# Lecture Notes: Redesigning a Minibinder Surface, One Mutant at a Time

The target is low molecular weight phosphotyrosine protein phosphatase.

Target sequence: MAAGEVKSVLFVCLGNICRSPIAEAVFRKLVTDEKVENKWRIDSAATSTYEIGNPPDYRGQTCMKKHGITMNHIARQVTKDDFQTFDYILCMDESNLRDLKRKSNQVKDCKAKIELLGAYDPQKQLIIEDPYYGNEKDFETVYEQCVRCCKAFLEKPH

Starting binder, the first parent sequence: QSLRELLIKDARRFLAQARRQGDRKMIRILSIYLRMLESGKATPEEIEEIKEHMKVARRILFQ

Folding the sequences together gives this model.
Amino acid sequence: MAAGEVKSVLFVCLGNICRSPIAEAVFRKLVTDEKVENKWRIDSAATSTYEIGNPPDYRGQTCMKKHGITMNHIARQVTKDDFQTFDYILCMDESNLRDLKRKSNQVKDCKAKIELLGAYDPQKQLIIEDPYYGNEKDFETVYEQCVRCCKAFLEKPH
Amino acid sequence: QSLRELLIKDARRFLAQARRQGDRKMIRILSIYLRMLESGKATPEEIEEIKEHMKVARRILFQ
């Protein structure tokens, strides 16, 4: 099968160690299971610099291991190029959205549709809360929200 | 590693960054929160306030 148009999605949260790496790994697993991984460019990034260079939070890694999903990512900050090259930038909460829109206003010809990932949730849990100061249950909630949202996102026409 | 220990670690790092940036208001607020945390006397309500402030501080200090 000849390759069609490749679509691209960037998952974003504040630090790129707790929420957006989970969303990235979930989405990568979904597209791999559907055998459409060659049709997607998938990454994640942070709005802040705080965690740059760090792997995903160990608690998130433990959570994802229980669900049979590997995470392989090193935290980075969103760049000007990201706004110009990704079709979708999907973030976790209102402060992410505000920060992304502020950053995108500094970029000529922003291509990306900047949205809340939670807007795709069939259960209408719009906000994916930061589990950083939370516990195992908070990470499990993030995982569950990411599964629902990524599945709904993938099912829509692209 | 307890929530208190994590908050102390972050407050120290945030305070160092606030000092590098010359953000006097943030220095004052973080110094107060760090002292409250280190004393061991912060109430559950105060811990919750500190958590919410740390989320905001990280956005401000590490843009």
């Amino acid at each position: 099968m000849a390759a069609g148009e490749v679509k691209s999605v960037l998952f974003v949260c504040l630090g790129n160690i707790c929420r957006s790496p989970i969303a990235e790994a979930v989405f990568r697993k979904l597209v791999t299971d559907e055998k459409v991984e060659n049709k997607w460019r998938i990454d994640s990034a942070a709005t802040s610099t705080y965690e740059i260079g760090n792997p995903p939070d160990y608690r998130g890694q433990t959570c994802m291991k229980k669900h049979g999903i590997t995470m392989n990512h090193i935290a980075r900050q969103v760049t000007k190029d990201d706004f110009q090259t990704f079709d979708y930038i999907l973030c976790m909460d209102e402060s992410n959205l505000r920060d992304l829109k502020r950053k995108s206003n500094q970029v000529k010809d922003c291509k990306a549709k900047i949205e809340l990932l939670g807007a795709y949730d069939p259960q209408k849990q719009l906000i994916i809360e930061d589990p950083y100061y939370g516990n195992e249950k908070d990470f499990e909630t993030v995982y569950e929200q990411c599964v629902r949202c990524c599945k709904a996102f993938l099912e829509k026409p692209h | 590693q307890s929530l208190r220990e994590l908050l102390i670690k972050d407050a120290r790092r945030f305070l160092a960054q606030a000092r590098r940036q010359g953000d006097r208001k943030m220095i004052r607020i973080l110094s107060i929160y760090l002292r409250m945390l280190e004393s061991g006397k912060a109430t559950p309500e105060e811990i919750e306030e500190i958590k919410e402030h740390m989320k905001v501080a990280r956005r401000i200090l590490f843009q």

All structures and effects described here come from computer prediction, not from measurement, and real binding may differ.

## 1. L6N + R13K

This mutant combines two substitutions in the binder's helix 1, L6N and R13K. It scores far below the parent sequence, which stays in place. In the parent, L6 packs against target Y132 and Y133, while the side chain of R13 hydrogen-bonds to the backbone of target Y50 and also packs on that residue. N6 keeps only a slight touch on Y133, and K13 keeps the packing but not the hydrogen bond. A likely reason is that polar asparagine is a poor partner for tyrosine rings, though the two substitutions cannot be separated here.

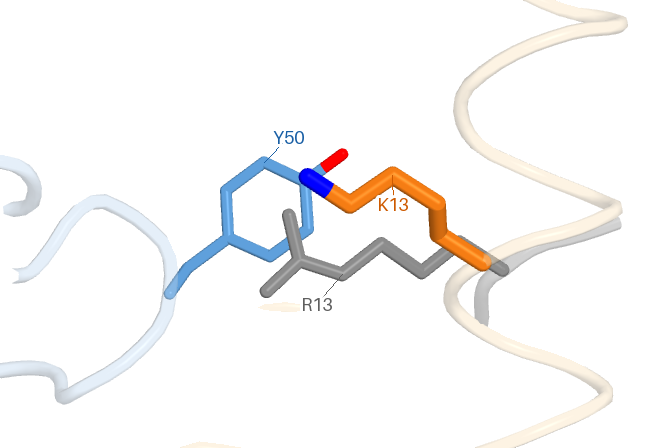
Close-up of R13K with target residue Y50; the old side chain is gray, the new one orange and the target blue. The close-ups each come from a single predicted structure, whose polar contacts are dashed; the text follows the consensus of the predictions, so the two can differ.

## 2. R28A + Q63D

R28A lies in helix 2 and Q63D in the loop at the binder's C-terminal end. Together they score above the parent sequence, and both are carried forward. Position 28 has no steady target contact before or after. Q63 makes a backbone hydrogen bond to target Q77; D63 keeps it, adds one to K103, and forms salt bridges with target R102 and K103. Opposite charges attract, so D63 may well contribute to the predicted gain, but the pair was tested only together.

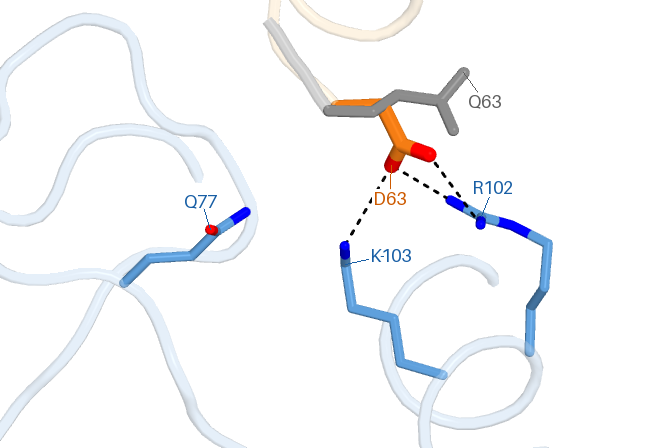
Close-up of Q63D with target residues Q77, R102 and K103.

## 3. L6V + K9F

Both substitutions, L6V and K9F, fall in helix 1. The result is a large predicted loss, so the parent sequence is kept. V6 still packs on target Y132 and Y133, as L6 does. K9 has only a marginal contact with Y132, and F9 has no steady one. Valine is smaller than leucine and may cover the tyrosines less well, but the listed contacts do not show this, and K9F could be responsible instead.

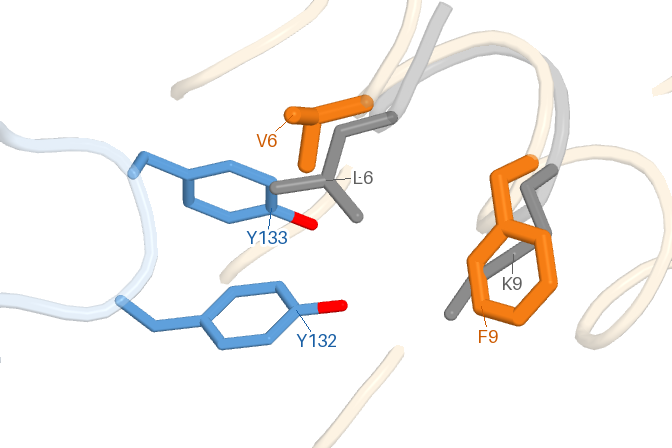
Close-up of L6V and K9F with target residues Y132 and Y133.

## 4. H53F

This mutant has a single substitution, H53F, in helix 3. It scores above the parent sequence and becomes the new parent. Neither H53 nor F53 has a steady contact with the target, so the interface offers no explanation for the predicted gain. The cause may lie within the binder itself, but the contacts cannot tell us.

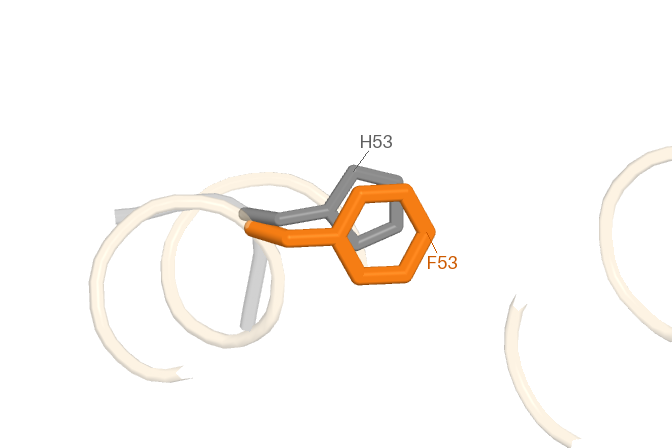
Close-up of H53F, where no target residue is close enough to be drawn.

## 5. F14W

Here the only change is F14W, in helix 1. The mutant scores below the parent sequence, which is retained. Both F14 and W14 pack on target Y50, but the neighbors shift. Binder D10 loses its hydrogen bond to Y50, R13 stops packing on Y50, and M54 no longer packs on Y133. R13 picks up a salt bridge with target E51, and R58 a hydrogen bond to Y50, yet these do not make up the difference. Tryptophan is larger than phenylalanine, and its bulk may be what disturbs the surroundings.

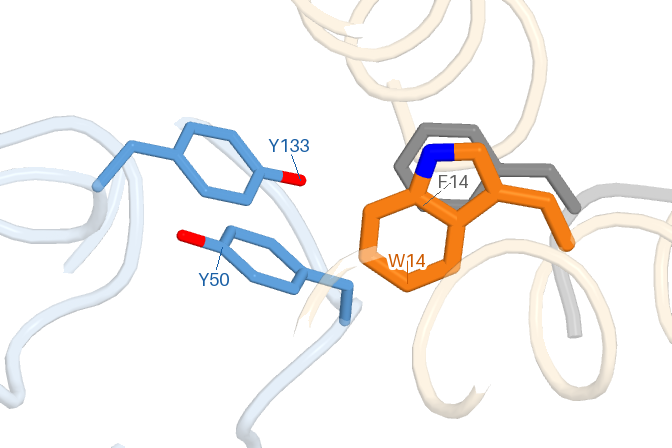
Close-up of F14W with target residues Y50 and Y133.

## 6. L7N + F14W

F14W appears again, now joined by L7N, also in helix 1. The mutant falls far below the parent sequence and is not kept. L7 packs on target Y133, whereas N7 hardly reaches it. D10 loses hydrogen bonds to both Y50 and Y133. F14W alone gives a smaller predicted loss, so L7N probably adds to the damage, consistent with a polar side chain replacing a greasy one beside an aromatic ring.

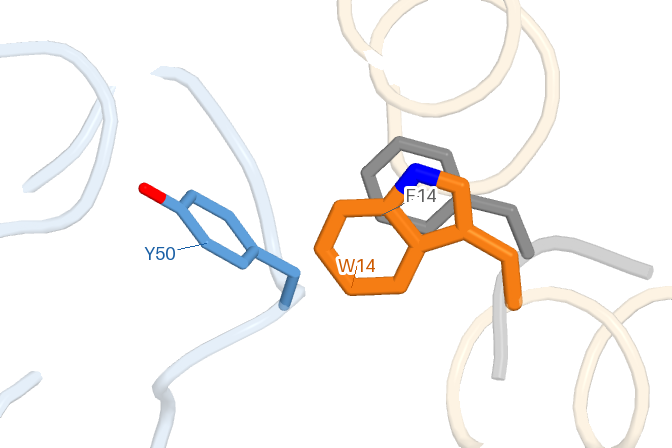
Close-up of F14W, as it appears alongside L7N, with target residue Y50.

## 7. L6E + F62W

L6E is in helix 1 and F62W in helix 3. The pair scores far below the parent sequence, which remains unchanged. L6 packs on target Y132 and Y133; E6 has no steady contact at all. W62 still packs on Y50, adds packing on T49, and keeps a backbone-to-backbone hydrogen bond with T49. Since W62 stays engaged, the charged E6 is the likelier problem, though the test does not isolate it.

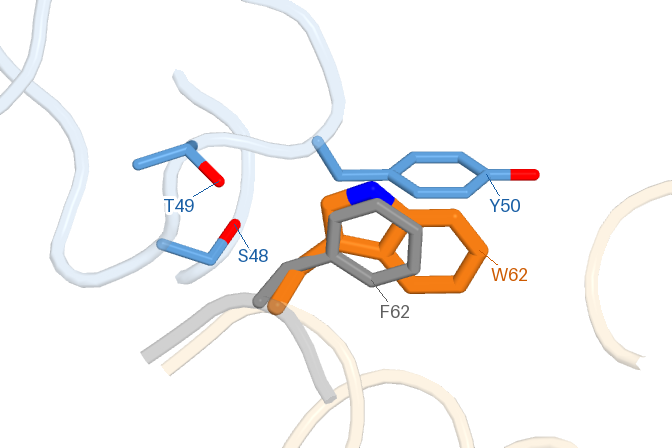
Close-up of F62W with target residues S48, T49 and Y50.

## 8. K25R + D63Q

K25R sits in helix 2, and D63Q returns the terminal loop position to its original residue. The mutant scores level with the parent sequence, which is kept. Position 25 has no steady target contact in either form. D63 holds salt bridges with target R102 and K103, while Q63 makes only light contact there. Losing those charge pairs carries no visible predicted cost, so they may matter less than they appear to, unless K25R compensates.

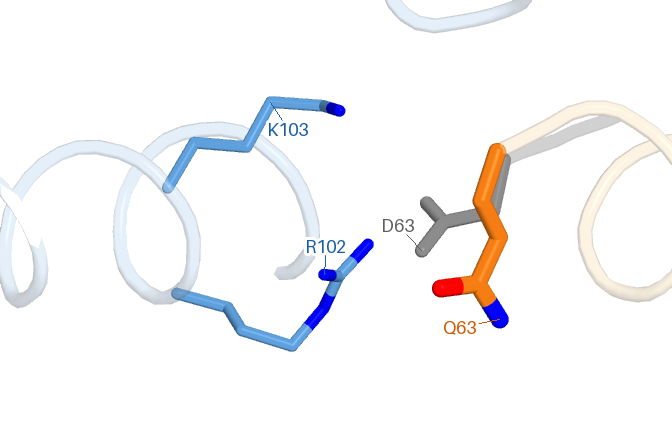
Close-up of D63Q with target residues R102 and K103.

## 9. D10F + R59D

This mutant replaces D10 in helix 1 and R59 in helix 3, through D10F and R59D. It scores far below the parent sequence, and the model no longer places the binder with confidence, so there are no new contacts to compare. In the parent, D10 hydrogen-bonds to target Y50, Y132 and Y133, and R59 forms a salt bridge with target D99. Phenylalanine cannot replace those hydrogen bonds, and D59 would put like charge near D99. Either could plausibly account for the loss.

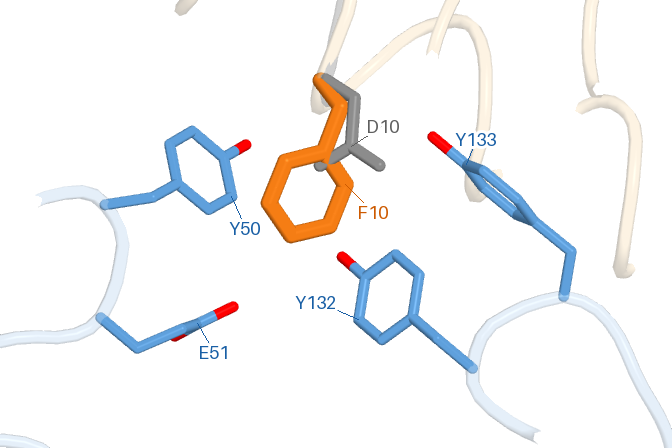
Close-up of D10F, laid onto the earlier design's pose, with target residues Y50, E51, Y132 and Y133.

## 10. L7F + R13Y

L7F and R13Y both alter helix 1. The outcome is a large predicted loss, and the parent sequence stands. F7 still packs on target Y133, and Y13 still packs on Y50. What disappears is R13's hydrogen bond to the backbone of Y50, along with the packing of binder K55 on Y133. The larger ring at position 7 may crowd its neighbors, but the lost hydrogen bond is an equally fair suspect.

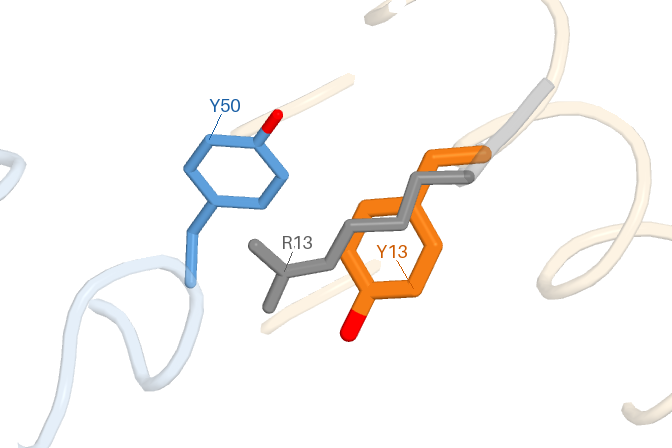
Close-up of R13Y with target residue Y50.

## 11. L3F + D10A

Two more helix 1 substitutions, L3F and D10A, are tested together. The mutant scores far below the parent sequence and is set aside. The binder now adopts a different pose: F3 reaches target L14 and Y50 as well as Y133, while A10 packs on Y133 without any of D10's hydrogen bonds. Alanine has no polar group in its side chain to replace them, which may help explain the shift, though L3F could also drive it.

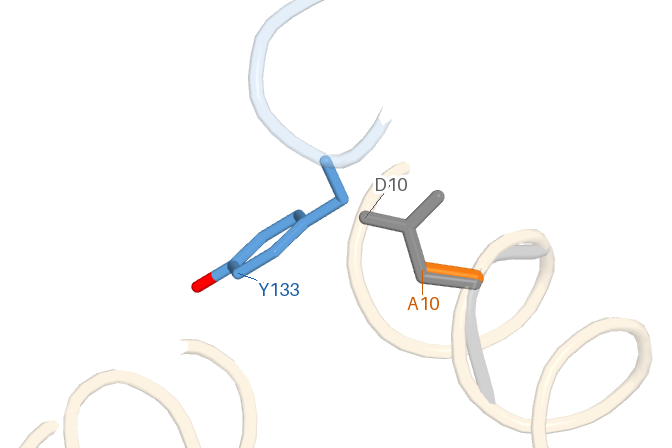
Close-up of D10A, with the old binder laid onto the new pose, and target residue Y133.

## 12. R13K + R59L

R13K returns, this time with R59L in helix 3. Again the mutant scores far below the parent sequence, which does not change. K13 packs on target Y50 but lacks R13's hydrogen bond to its backbone. L59 packs on target L14 and D99, but the salt bridge with D99 is gone, and binder D63 now sits near D99 with like charge. An uncharged leucine cannot pair with an acid, a likely part of the loss.

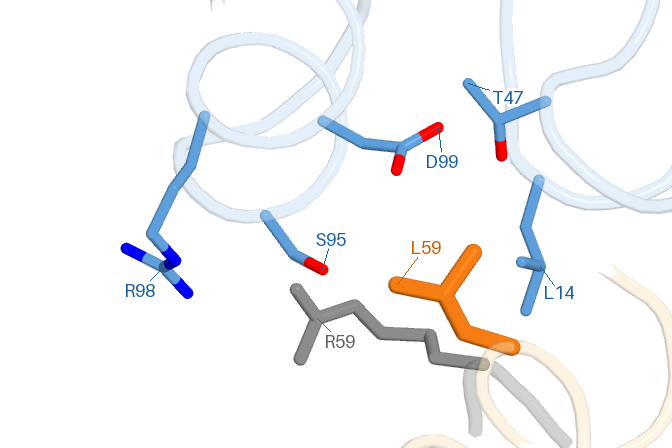
Close-up of R59L with target residues L14, T47, S95, R98 and D99.

## 13. K51R + R59Y

Both substitutions, K51R and R59Y, are in helix 3. They bring a large predicted loss, and the parent sequence is kept. R51 packs on target Y133 just as K51 does. Y59 keeps its packing on L14 and S95 and gains a hydrogen bond to target D93, but gives up the salt bridge with D99. Nearby, R58 loses its hydrogen bond to Y133. The missing positive charge at position 59 is a reasonable explanation, not a proven one.

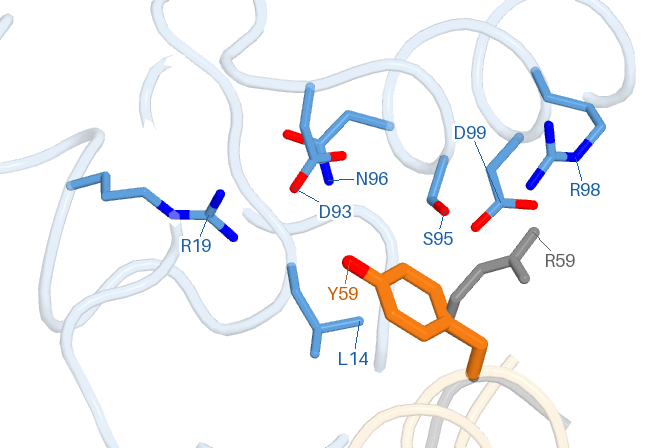
Close-up of R59Y with target residues L14, R19, D93, S95, N96, R98 and D99.

## 14. D10I

D10I stands alone in this mutant, in the middle of helix 1. It scores far below the parent sequence, and the predicted pose loses its confidence. The parent's D10 hydrogen-bonds to three target tyrosines, Y50, Y132 and Y133. Isoleucine's side chain cannot form hydrogen bonds, which probably explains the loss. Here no second substitution shares the blame.

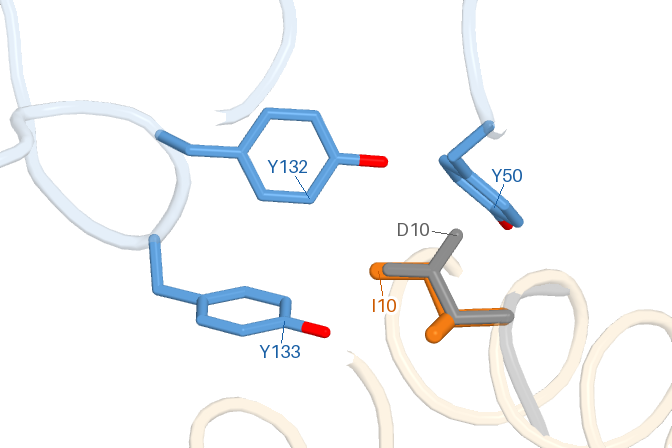
Close-up of D10I, laid onto the earlier design's pose, with target residues Y50, Y132 and Y133.

## 15. F14V + R58I

F14V in helix 1 is paired with R58I in helix 3. The mutant scores far above the parent sequence, and both substitutions are carried forward. V14 still packs on target Y50. R58 packs on L14, Y50 and Y132 and hydrogen-bonds to Y133; I58 retains only the packing on L14 and Y50. The contact list therefore shrinks while the score rises. One possible reason is that a greasy side chain suits L14 and Y50 better than a charged one, but F14V may share the credit.

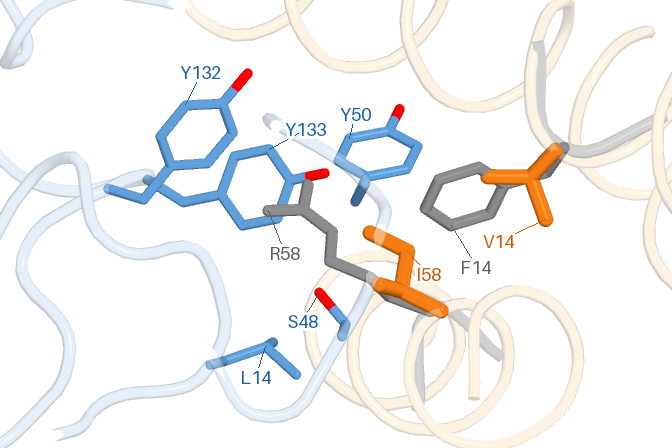
Close-up of R58I and F14V with target residues L14, S48, Y50, Y132 and Y133.

## 16. I58V + F62Y

I58V and F62Y both modify helix 3. This mutant scores about the same as the parent sequence, which is kept. V58 packs on target L14 and Y50 as I58 does, and Y62 preserves both the backbone hydrogen bonds to T49 and the packing on Y50. With so similar a set of contacts, a flat result is unsurprising.

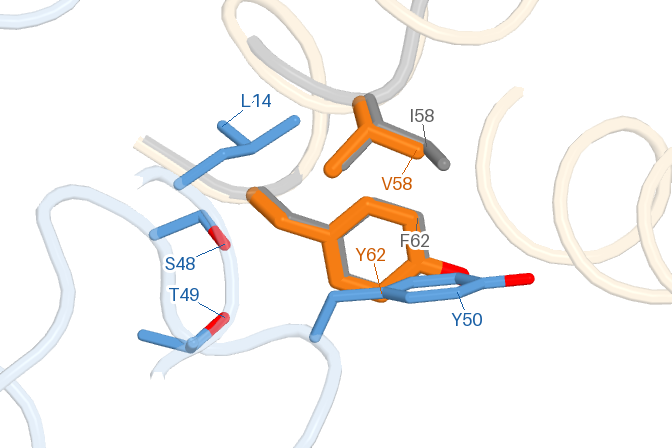
Close-up of F62Y and I58V with target residues L14, S48, T49 and Y50.

## The Final Design

The best design is the parent sequence that emerged from mutant 15. It carries R28A, Q63D, H53F, F14V and R58I, and scores far above the starting binder.

Final sequence: QSLRELLIKDARRVLAQARRQGDRKMIAILSIYLRMLESGKATPEEIEEIKEFMKVAIRILFD

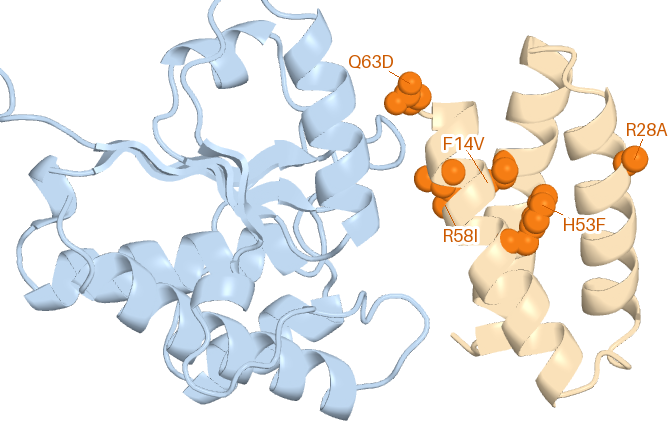
The whole final complex, with the target in pale blue, the binder in pale orange, and the side chains that differ from the start as orange spheres.

## What This Target Wants from a Binder

The predictions favor a binder that surrounds the target's tyrosines, Y50, Y132 and Y133, with greasy side chains and places a few polar ones precisely among them. Positions 3, 6 and 7 supply leucines to Y132 and Y133. Every replacement tried there comes with a large predicted loss, always in company, so keeping leucine is the cautious choice.

D10 is the clearest requirement: D10I fails alone, and the phenylalanine and alanine mutants fail too. R13 and R59 also look worth keeping, for the hydrogen bond to the backbone of Y50 and the salt bridge with D99, although neither was tested alone.

Around Y50 and L14, modest greasy side chains look best. Position 14 accepts valine but not tryptophan, and position 58 appears to take isoleucine or valine. Phenylalanine or tyrosine seems to serve at 62. An acid at 63 can meet R102 and K103, but its benefit is uncertain.

The predictions advise against polar or acidic residues at 6, a polar one at 7, and greasy ones at 10. They also warn against counting contacts: mutant 5 gains a salt bridge and scores lower, while mutant 15 loses contacts and scores far higher.